# Antibody changes against a Eubacteriales transcriptional repressor

The antibody Fv studied here covers an acidic, proline-containing loop on a transcriptional repressor from Eubacteriales, along with parts of nearby helices and a second loop that mixes nonpolar and charged side chains.

Target sequence: MKAQYQTRQRSELLDFLKEHTGVHFTAAEIQKRLKDTGTSIGTATIYRQLEKLIDEGSVLKYVNGPGTSACFEYLPPEKQEVPEEEFHCKCARCGRLLHIECKELVEIGNHLLEHHHFLMDPRRTVFYGLCDDCQKKTNM

Starting antibody: VH: QVQLVQSGAEVKKPGASVKVSCKASGYTFTSYTMNWVRQAPGQGLEWMGDIQRGDGKTQYDKKFQGRVTMTRDTSISTAYMELSRLRSDDTAVYYCARLETGIPYVQTLDVWGQGTTVTVSS VL: DIQMTQSPSFLSASVGDRVTITCRASQGVSIYLAWYQQKPEKAPKRLIYAALILESGVPSRFSGSGSGTEFTLTISSLQPEDFATYYCQQSRSKPRTFGQGTKLEIK

Computed backbone of the complex, before any changes:
């Protein structure tokens, strides 16, 4: 009973993420979206299921710095076990996360390895700044 | 301690199929993607495809699409590669190889099976 | 698909020699390049990953360099156990293609 119930919850979580391939979600966003479609899963259960999916390689976790919730993304099979080339930019004012593909940032990672002997992990690298909307505001 | 042990040599006729097994030990089988690589006599290494650690989905090189099937039985930590409609140019050594999942994410083949020789007689 | 081209295909050298093997990618692969050593009748063995990083237990006479499309494997002072075939492999995208190999023989 309990194992069968957890398998159904895992399936529904995975199906939701598959329907939104390429979109990054926090666990709270996933919970809200599933509740909106009629599936209620507790926060602790979502984290446990995401951890299993990460261990299995079908979900990628992005670590976004202290005090910031991690993001999770479904990886379709063709993108599993290939290098991550997306980066996060976080707005320091509103907390918005931007997901960018930028070949120049990949090349900075190459430079770090070649000249500074440091292998960068893009999944754990975040650039802090201001998003476009916050740049246009007068109070910052 | 980490090991991949493959099934024994096979001799097949053209048109037949072969299924090579690769039994893993010393690590959590479902945490690593398994790759298959072949090497014809006197030739280089050729990537055939992989089976994902997560949902067990497969990706094949276009050259083998439609003839190769990669499967696994997680209950016995064993991966399989089946190649059908064999031709004489499928004569090769077939390797399973584990994809390392290190941090940082480097995606290299860190552990290899001993190889399985498949001979397709003309 | 990304093609990997090694040169030379065959190399004859003496113990103590400095040996350089090159690998060229048809598209940029960043640092996602590995080098393998294969001796007769044996499975390949990883020497270098991320283009530059030596595998644990690999002698320091081996080194890798390059990024993007041009890569080299260097053996600074060749030893008897280094006579083997060497392969590069890109891991940036699937299929994870190999170079055709470089056979290093005793002169």
């Amino acid at each position: 009973m309990k194992a069968q119930y957890q398998t159904r919850q895992r399936s529904e979580l995975l199906d939701f993420l598959k329907e939104h391939t390429g979109v990054h979600f926090t666990a709270a966003e996933i919970q809200k979206r599933l509740k909106d479609t009629g599936t209620s899963i507790g926060t602790a259960t979502i984290y446990r299921q995401l951890e299993k999916l990460i261990d299995e390689g079908s979900v990628l976790k992005y670590v976004n710095g202290p005090g910031t919730s991690a993001c999770f993304e479904y990886l379709p099979p063709e993108k599993q076990e290939v290098p991550e080339e997306e980066f996060h930019c976080k707005c320091a004012r509103c907390g918005r996360l931007l997901h960018i593909e930028c070949k120049e940032l990949v090349e900075i990672g190459n430079h770090l390895l070649e000249h500074h002997h440091f292998l960068m992990d893009p999944r754990r690298t975040v650039f802090y700044g201001l998003c476009d909307d916050c740049q246009k505001k007068t109070n910052m | 301690q980490v090991q991949l042990v493959q099934s024994g040599a096979e001799v097949k006729k053209p048109g037949a199929s072969v299924k090579v097994s690769c039994k893993a030990s010393g690590y959590t089988f479902t945490s690593y993607t398994m790759n298959w690589v072949r090497q014809a006599p006197g030739q280089g290494l050729e990537w055939m495809g992989d089976i994902q650690r997560g949902d067990g989905k497969t990706q094949y090189d276009k050259k083998f699409q439609g003839r190769v099937t990669m499967t696994r039985d997680t209950s016995i930590s064993t991966a399989y590669m089946e190649l059908s409609r064999l031709r004489s140019d499928d004569t090769a050594v077939y390797y399973c190889a584990r994809l390392e999942t290190g941090i940082p994410y480097v995606q290299t083949l860190d552990v290899w099976g001993q190889g399985t020789t498949v001979t397709v007689s003309s | 698909d990304i093609q990997m081209t090694q040169s030379p295909s065959f190399l004859s050298a003496s113990v103590g020699d400095r040996v350089t093997i090159t690998c060229r990618a048809s598209q940029g692969v960043s640092i996602y390049l590995a080098w393998y050593q294969q001796k007769p009748e044996k499975a390949p063995k990883r020497l270098i990953y991320a283009a530059l990083i030596l595998e644990s237990g690999v002698p320091s006479r081996f080194s890798g360099s390059g990024s993007g499309t041009e890569f080299t494997l260097t053996i600074s002072s060749l030893q008897p156990e280094d006579f083997a075939t060497y392969y590069c492999q890109q891991s940036r995208s699937k299929p994870r293609t190999f170079g055709q190999g470089t056979k290093l023989e005793i002169k």

All structures and binding outcomes here are computational estimates, and none has been measured. Numbering runs sequentially along each chain. Antibody residues are marked VH or VL, and unmarked residues belong to the target. Each round is compared with the parent sequence, the best design up to that point.

1. VH Gln107 lies against target Glu81, Val82 and Pro83. What follows from changing VH Gln107 to Tyr? Predicted binding is stronger, and the change enters the parent sequence. Tyrosine keeps those contacts and adds a hydrogen bond to Arg123. Its broad ring probably covers this stretch of loop better than a flexible amide does.

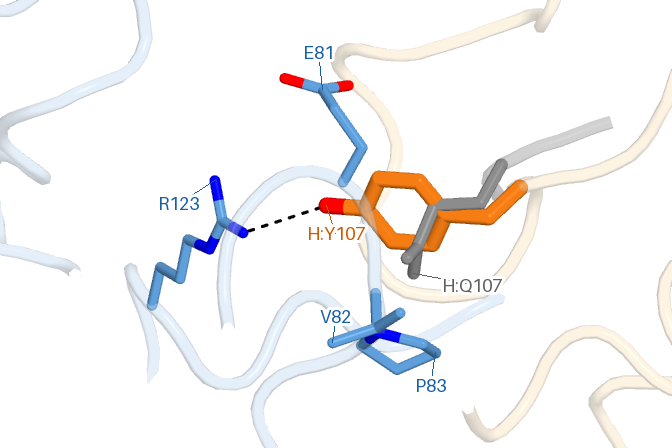
VH Gln107 to Tyr beside Glu81, Val82, Pro83 and Arg123, with the old side chain gray, the new one orange and target residues blue. In every panel, a dashed line is a polar contact in that particular model; the text counts only contacts that most of the models share.

2. VL Tyr32 rests on Pro83. How does VL Tyr32 to Arg fare? It is inferior by the score and is dropped. Arginine still reaches Pro83, and VH Thr33 gains a hydrogen bond to Glu81, but a ring may fit against proline better than a long, charged chain.

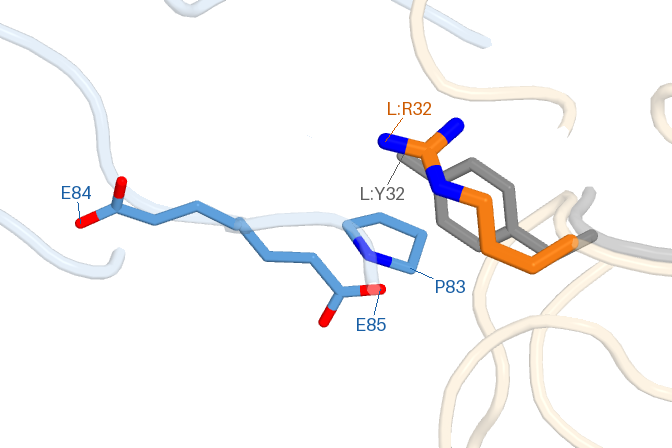
VL Tyr32 to Arg, with target Pro83, Glu84 and Glu85.

3. VH Gln52 grazes Pro77, Gln80 and Glu81, while VH Lys57 has no lasting contact. What happens with VH Gln52 to Leu plus VH Lys57 to Leu? The design is expected to be a stronger binder, and both changes are kept. Both leucines meet Pro77, VH Leu52 also touches Gln80, and VH Thr33 gains a hydrogen bond to Glu81. Nonpolar cover for the proline plausibly helps, though this round cannot divide the credit.

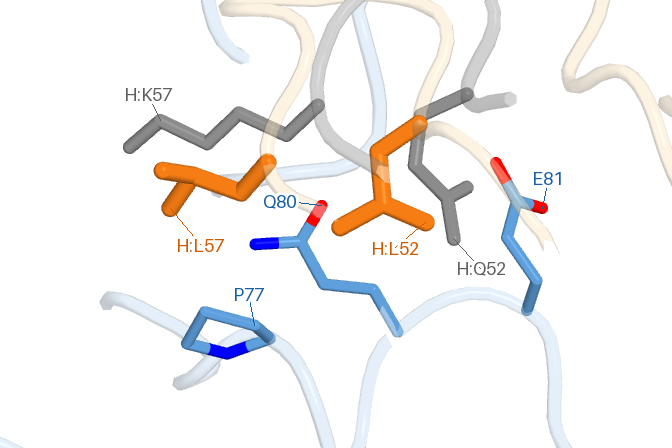
VH Gln52 to Leu and VH Lys57 to Leu, with target Pro77, Gln80 and Glu81.

4. VL Ile31 touches Asn110 and Leu113, and VL Arg92 forms a salt bridge with Glu85. What comes of VL Ile31 to His with VL Arg92 to Ile? Predicted binding is about the same, so the parent sequence stays. Histidine adds a hydrogen bond to Asn110, and isoleucine trades the salt bridge for contact with Pro83. VH Tyr105 leaves Arg123 and VL Ile53 leaves Leu113, so gains and losses may cancel.

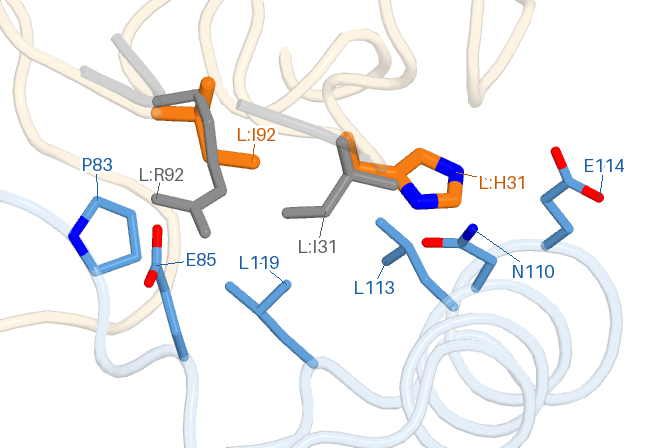
VL Ile31 to His and VL Arg92 to Ile, with target Pro83, Glu85, Asn110 and Leu113.

5. VH Leu99 sits against Glu81, and VL Ile53 against Leu113. How do VH Leu99 to Arg and VL Ile53 to Lys perform together? Predicted binding is weaker, and neither is kept. Arginine forms a salt bridge with Glu81 and lysine still touches Leu113, but VH Gln59 loses Glu78 and VH Pro104 loses Leu119. The new charges may disturb the wider fit, and either could be responsible.

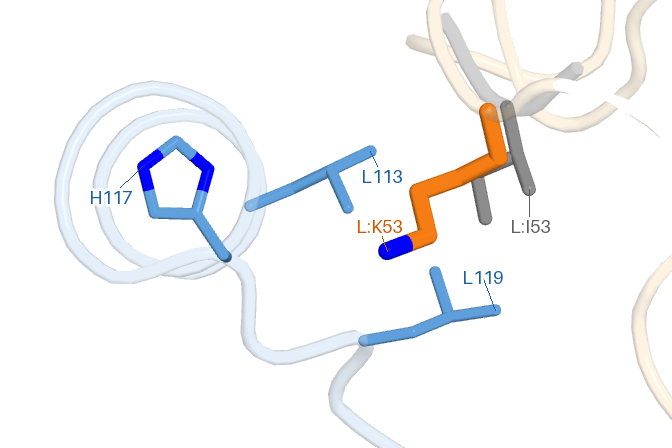
VL Ile53 to Lys, with target Leu113, His117 and Leu119.

6. VH Arg53 hydrogen-bonds to the Glu56 backbone and forms a salt bridge with Glu81. What does VH Arg53 to Asp do? The variant is far inferior by the score and is discarded. No reliable bound arrangement emerges, so its contacts are unknown. A negative charge near these glutamates probably replaces attraction with repulsion.

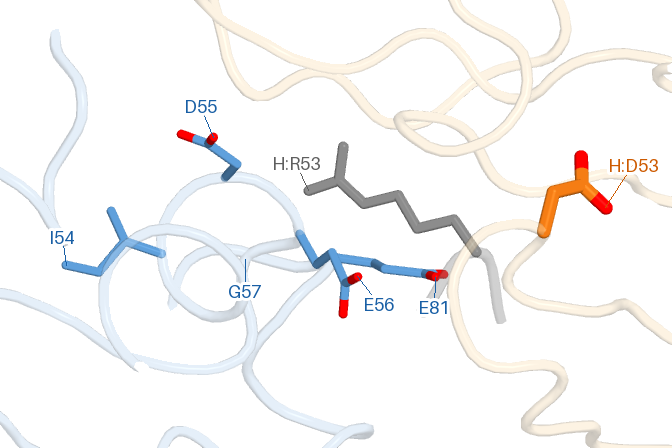
VH Arg53 to Asp, with target Asp55, Glu56 and Glu81.

7. VL Ile31 contacts the helix bearing Asn110 and Leu113. What is the effect of VL Ile31 to Leu? The design is roughly level by the score, and isoleucine stays. Leucine only brushes Asn110, suggesting that close packing here contributes little.

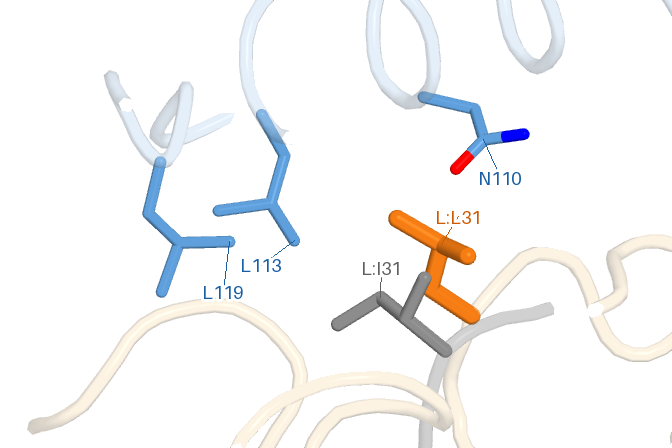
VL Ile31 to Leu, with target Asn110, Leu113 and Leu119.

8. VL Lys94 hydrogen-bonds to the Gln80 backbone and leans on Val82. How does VL Lys94 to Arg compare? It is superior by the score and joins the parent sequence. Arginine keeps both contacts and also bonds to the Glu78 backbone, although VH Tyr105 loses Arg123. The branched guanidinium group can span separate backbone carbonyls, which may explain the gain.

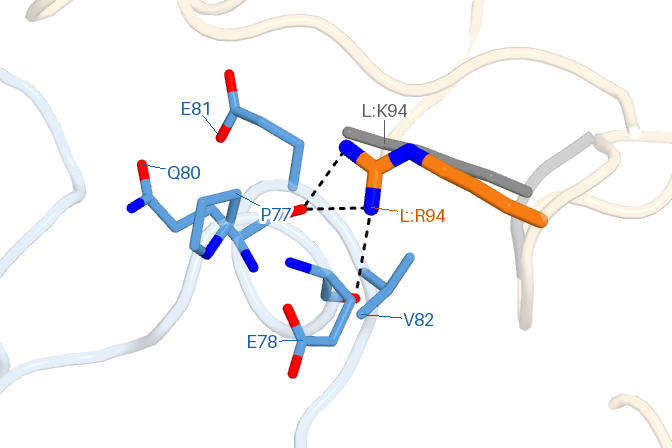
VL Lys94 to Arg, with target Glu78, Gln80 and Val82.

9. VL Arg96 hydrogen-bonds to the Glu81 backbone. What results from VL Arg96 to Leu? A weaker binder is expected, so arginine remains. Leucine makes no stable contact, and VH Gln59 loses Glu78. The likely cost is the backbone bond, which a hydrocarbon side chain cannot supply.

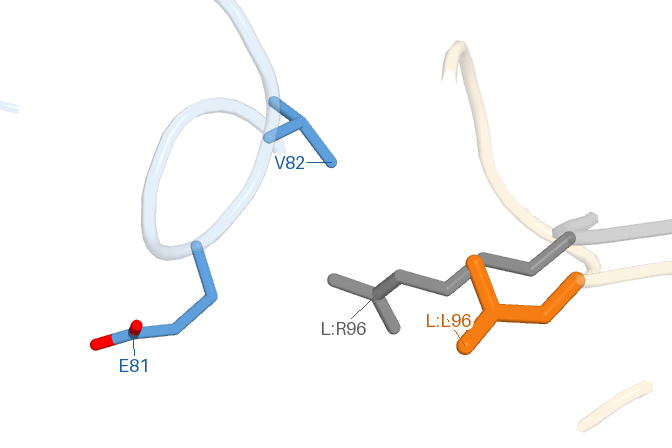
VL Arg96 to Leu, with target Glu81 and Val82.

10. VL Arg92 now only skims Val82, Pro83 and Glu85. Where does VL Arg92 to His lead? Predicted binding is essentially unchanged, and the parent sequence stands. Histidine touches and hydrogen-bonds to Glu85, and VH Tyr105 regains Arg123. The contacts do not explain why these additions bring no benefit.

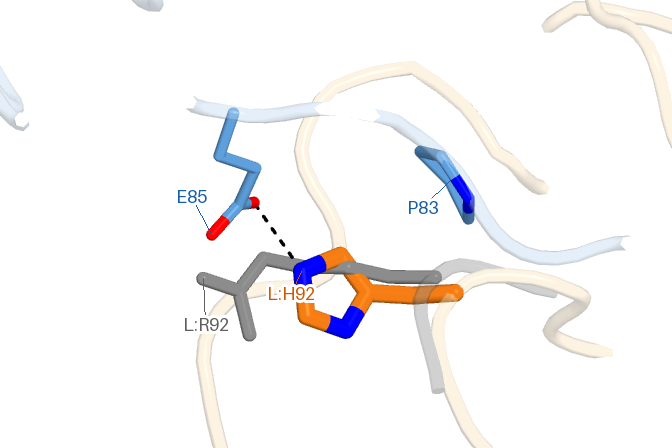
VL Arg92 to His, with target Pro83 and Glu85.

11. VH Thr33 touches and hydrogen-bonds to Glu81, while VL Arg92 skims the same loop. What about VH Thr33 to His with VL Arg92 to Leu? Predicted binding is much weaker, and both are dropped. Histidine meets Glu81 without the hydrogen bond, leucine touches Pro83, and VH Pro104 loses Asp121. Since other replacements of VL Arg92 are tolerated, suspicion falls on losing the small threonine, but that change is not tested alone.

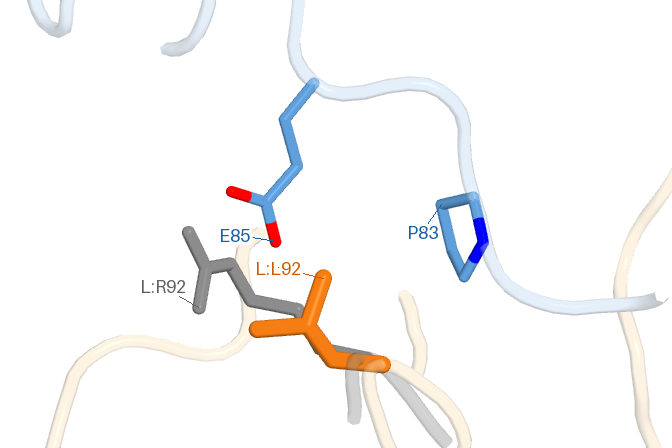
VL Arg92 to Leu, with target Pro83 and Glu85.

12. VH Tyr107 covers Glu81, Val82 and Pro83. What does the reversal, VH Tyr107 to Gln, do in this parent sequence? It is inferior by the score, so tyrosine stays. Glutamine hydrogen-bonds to Glu81 but gives up Val82 and Pro83, while VH Ile103 and VH Pro104 shift their contacts. Tyrosine has no Arg123 bond at this stage, so its advantage probably lies in packing.

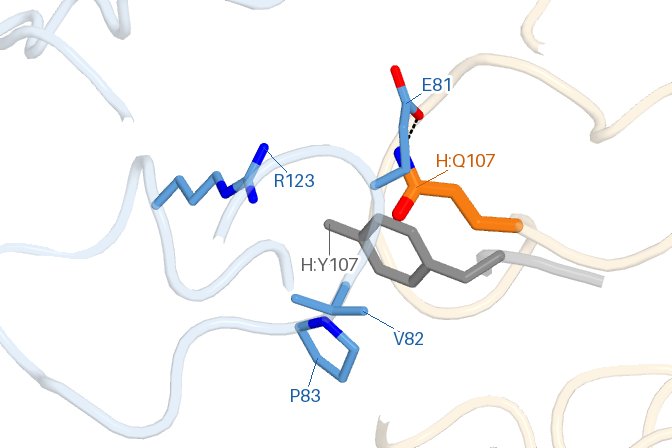
VH Tyr107 to Gln, with target Glu81, Val82, Pro83 and Arg123.

13. VH Tyr105 currently has no consistent partner on the target. How does VH Tyr105 to Asn turn out? Binding is expected to be similar, and the change is not adopted. Asparagine merely grazes Glu81, consistent with a position that adds little either way.

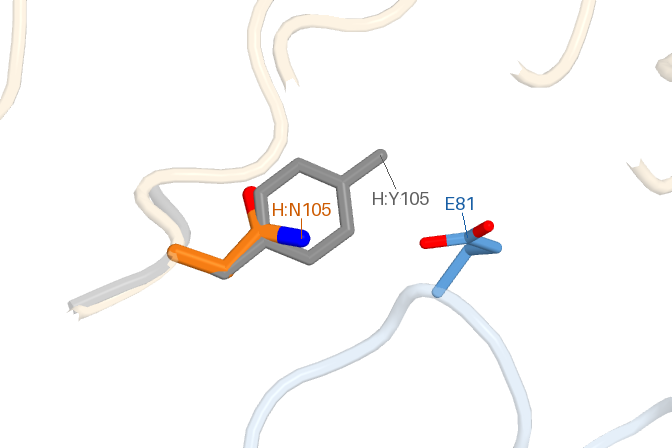
VH Tyr105 to Asn, with target Glu81.

14. VH Leu52 nestles against Pro77 and Gln80. What follows from VH Leu52 to Ala? The design is expected to be a weaker binder, and leucine is retained. Alanine holds no contact, and VH Gln59 loses Glu78. A methyl group seems too short to reach this patch.

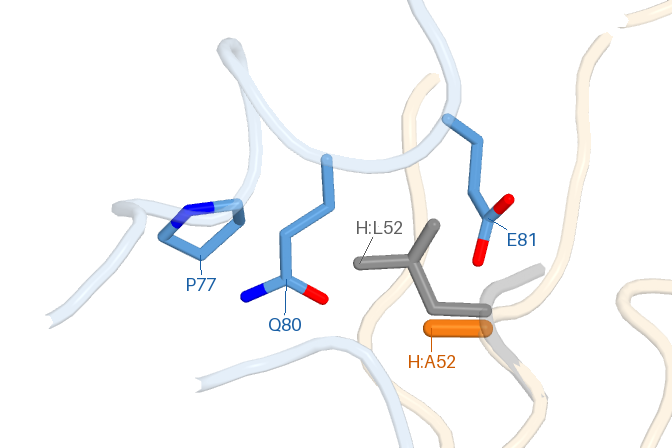
VH Leu52 to Ala, with target Pro77, Gln80 and Glu81.

15. VH Leu52 contacts Pro77 and Gln80, and VH Tyr107 spans Glu81 through Pro83. What happens with VH Leu52 to Gln and VH Tyr107 to Gln together? Predicted binding is far weaker, and neither is kept. VH Gln52 touches Pro77 and bonds to its backbone but loses Gln80, while VH Gln107 retains only Glu81. VH Thr33 also stops packing against Glu81. The drop exceeds that of round 12, suggesting that VH Leu52 contributes in its own right.

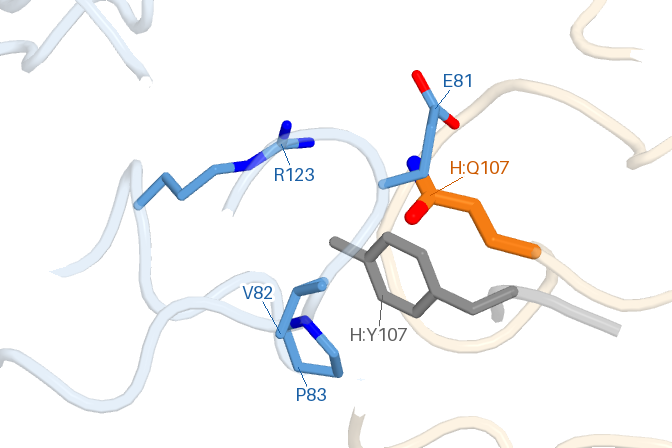
VH Tyr107 to Gln, one of the paired changes, with target Glu81, Val82, Pro83 and Arg123.

16. VL Tyr32 still rests on Pro83. How does VL Tyr32 to His fare? The two are comparable by the score, and tyrosine stays. Histidine keeps Pro83, VH Tyr105 picks up Pro83 and Pro122, and VH Pro104 loses Leu119. Taken with round 2, this suggests that either flat ring suits the proline better than arginine does.

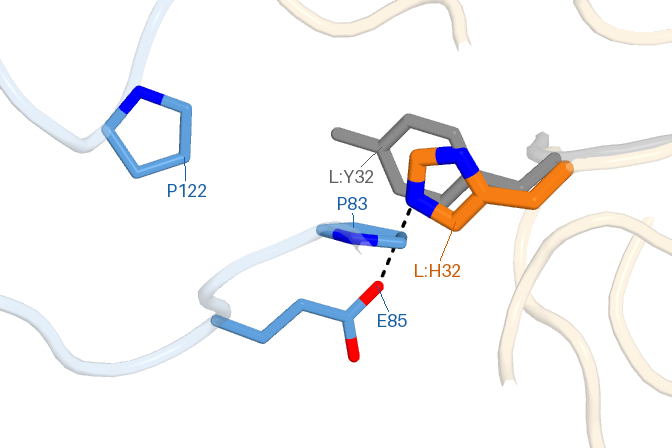
VL Tyr32 to His, with target Pro83, Glu85 and Pro122.

17. VH Gly54 makes faint contact with Glu56. What comes of VH Gly54 to Lys? A much weaker binder is expected, so glycine remains. Lysine reaches Glu56 and Ser58, while VH Gln59 loses Pro77. These contacts hardly explain so large a drop, but the antibody loop may need glycine's small size or backbone freedom.

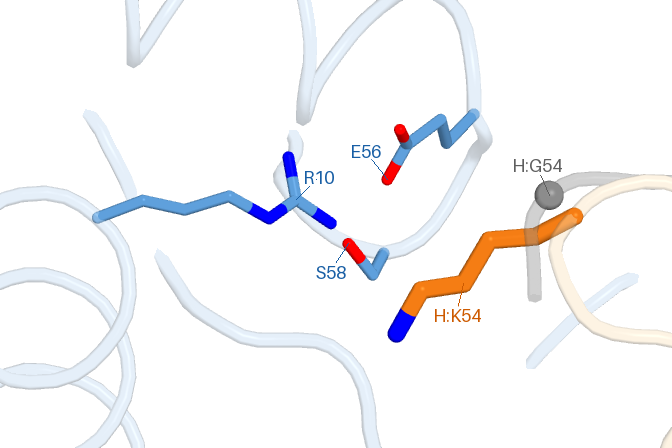
VH Gly54 to Lys, with target Arg10, Glu56 and Ser58.

The best design is the parent sequence from round 8, carrying VH Gln52 to Leu, VH Lys57 to Leu, VH Gln107 to Tyr and VL Lys94 to Arg. It is far superior to the start by the score, with moderate confidence in its modelled interface.

Final antibody: VH: QVQLVQSGAEVKKPGASVKVSCKASGYTFTSYTMNWVRQAPGQGLEWMGDILRGDGLTQYDKKFQGRVTMTRDTSISTAYMELSRLRSDDTAVYYCARLETGIPYVYTLDVWGQGTTVTVSS VL: DIQMTQSPSFLSASVGDRVTITCRASQGVSIYLAWYQQKPEKAPKRLIYAALILESGVPSRFSGSGSGTEFTLTISSLQPEDFATYYCQQSRSRPRTFGQGTKLEIK

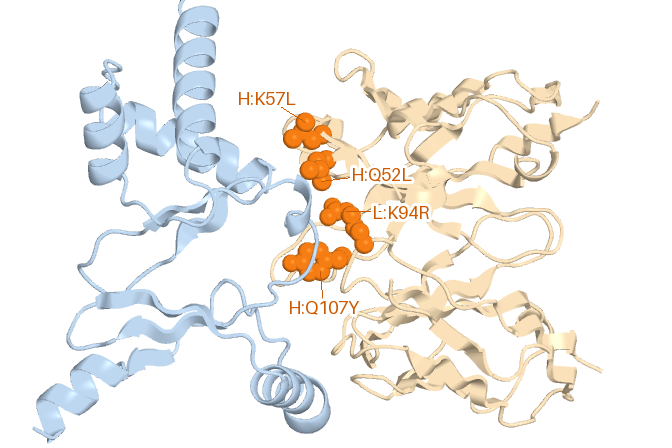
The final complex, with the target pale blue, the antibody pale orange and side chains that differ from the start as orange spheres.

The predictions favor a binder that grips the target from Pro77 to Pro83. Packing appears to call for leucine at VH 52, accompanied by VH Leu57 (never tested alone), tyrosine at VH 107 and a ring at VL 32. Arginines at VL 94 and VL 96 hold the target's backbone, while positive VH Arg53 and small, polar VH Thr33 engage Glu81. VL 31, VL 92 and VH 105 seem more permissive.

The predictions disfavor an acid at VH 53, lysine in place of VH Gly54, arginine at VL 32, leucine at VL 96, a short or polar residue at VH 52, and glutamine at VH 107. The paired changes of rounds 5 and 11 also lower predicted binding. Although this surface is acidic, added positive charge is no guarantee of a predicted gain, and shape and backbone hydrogen bonds seem the better guides.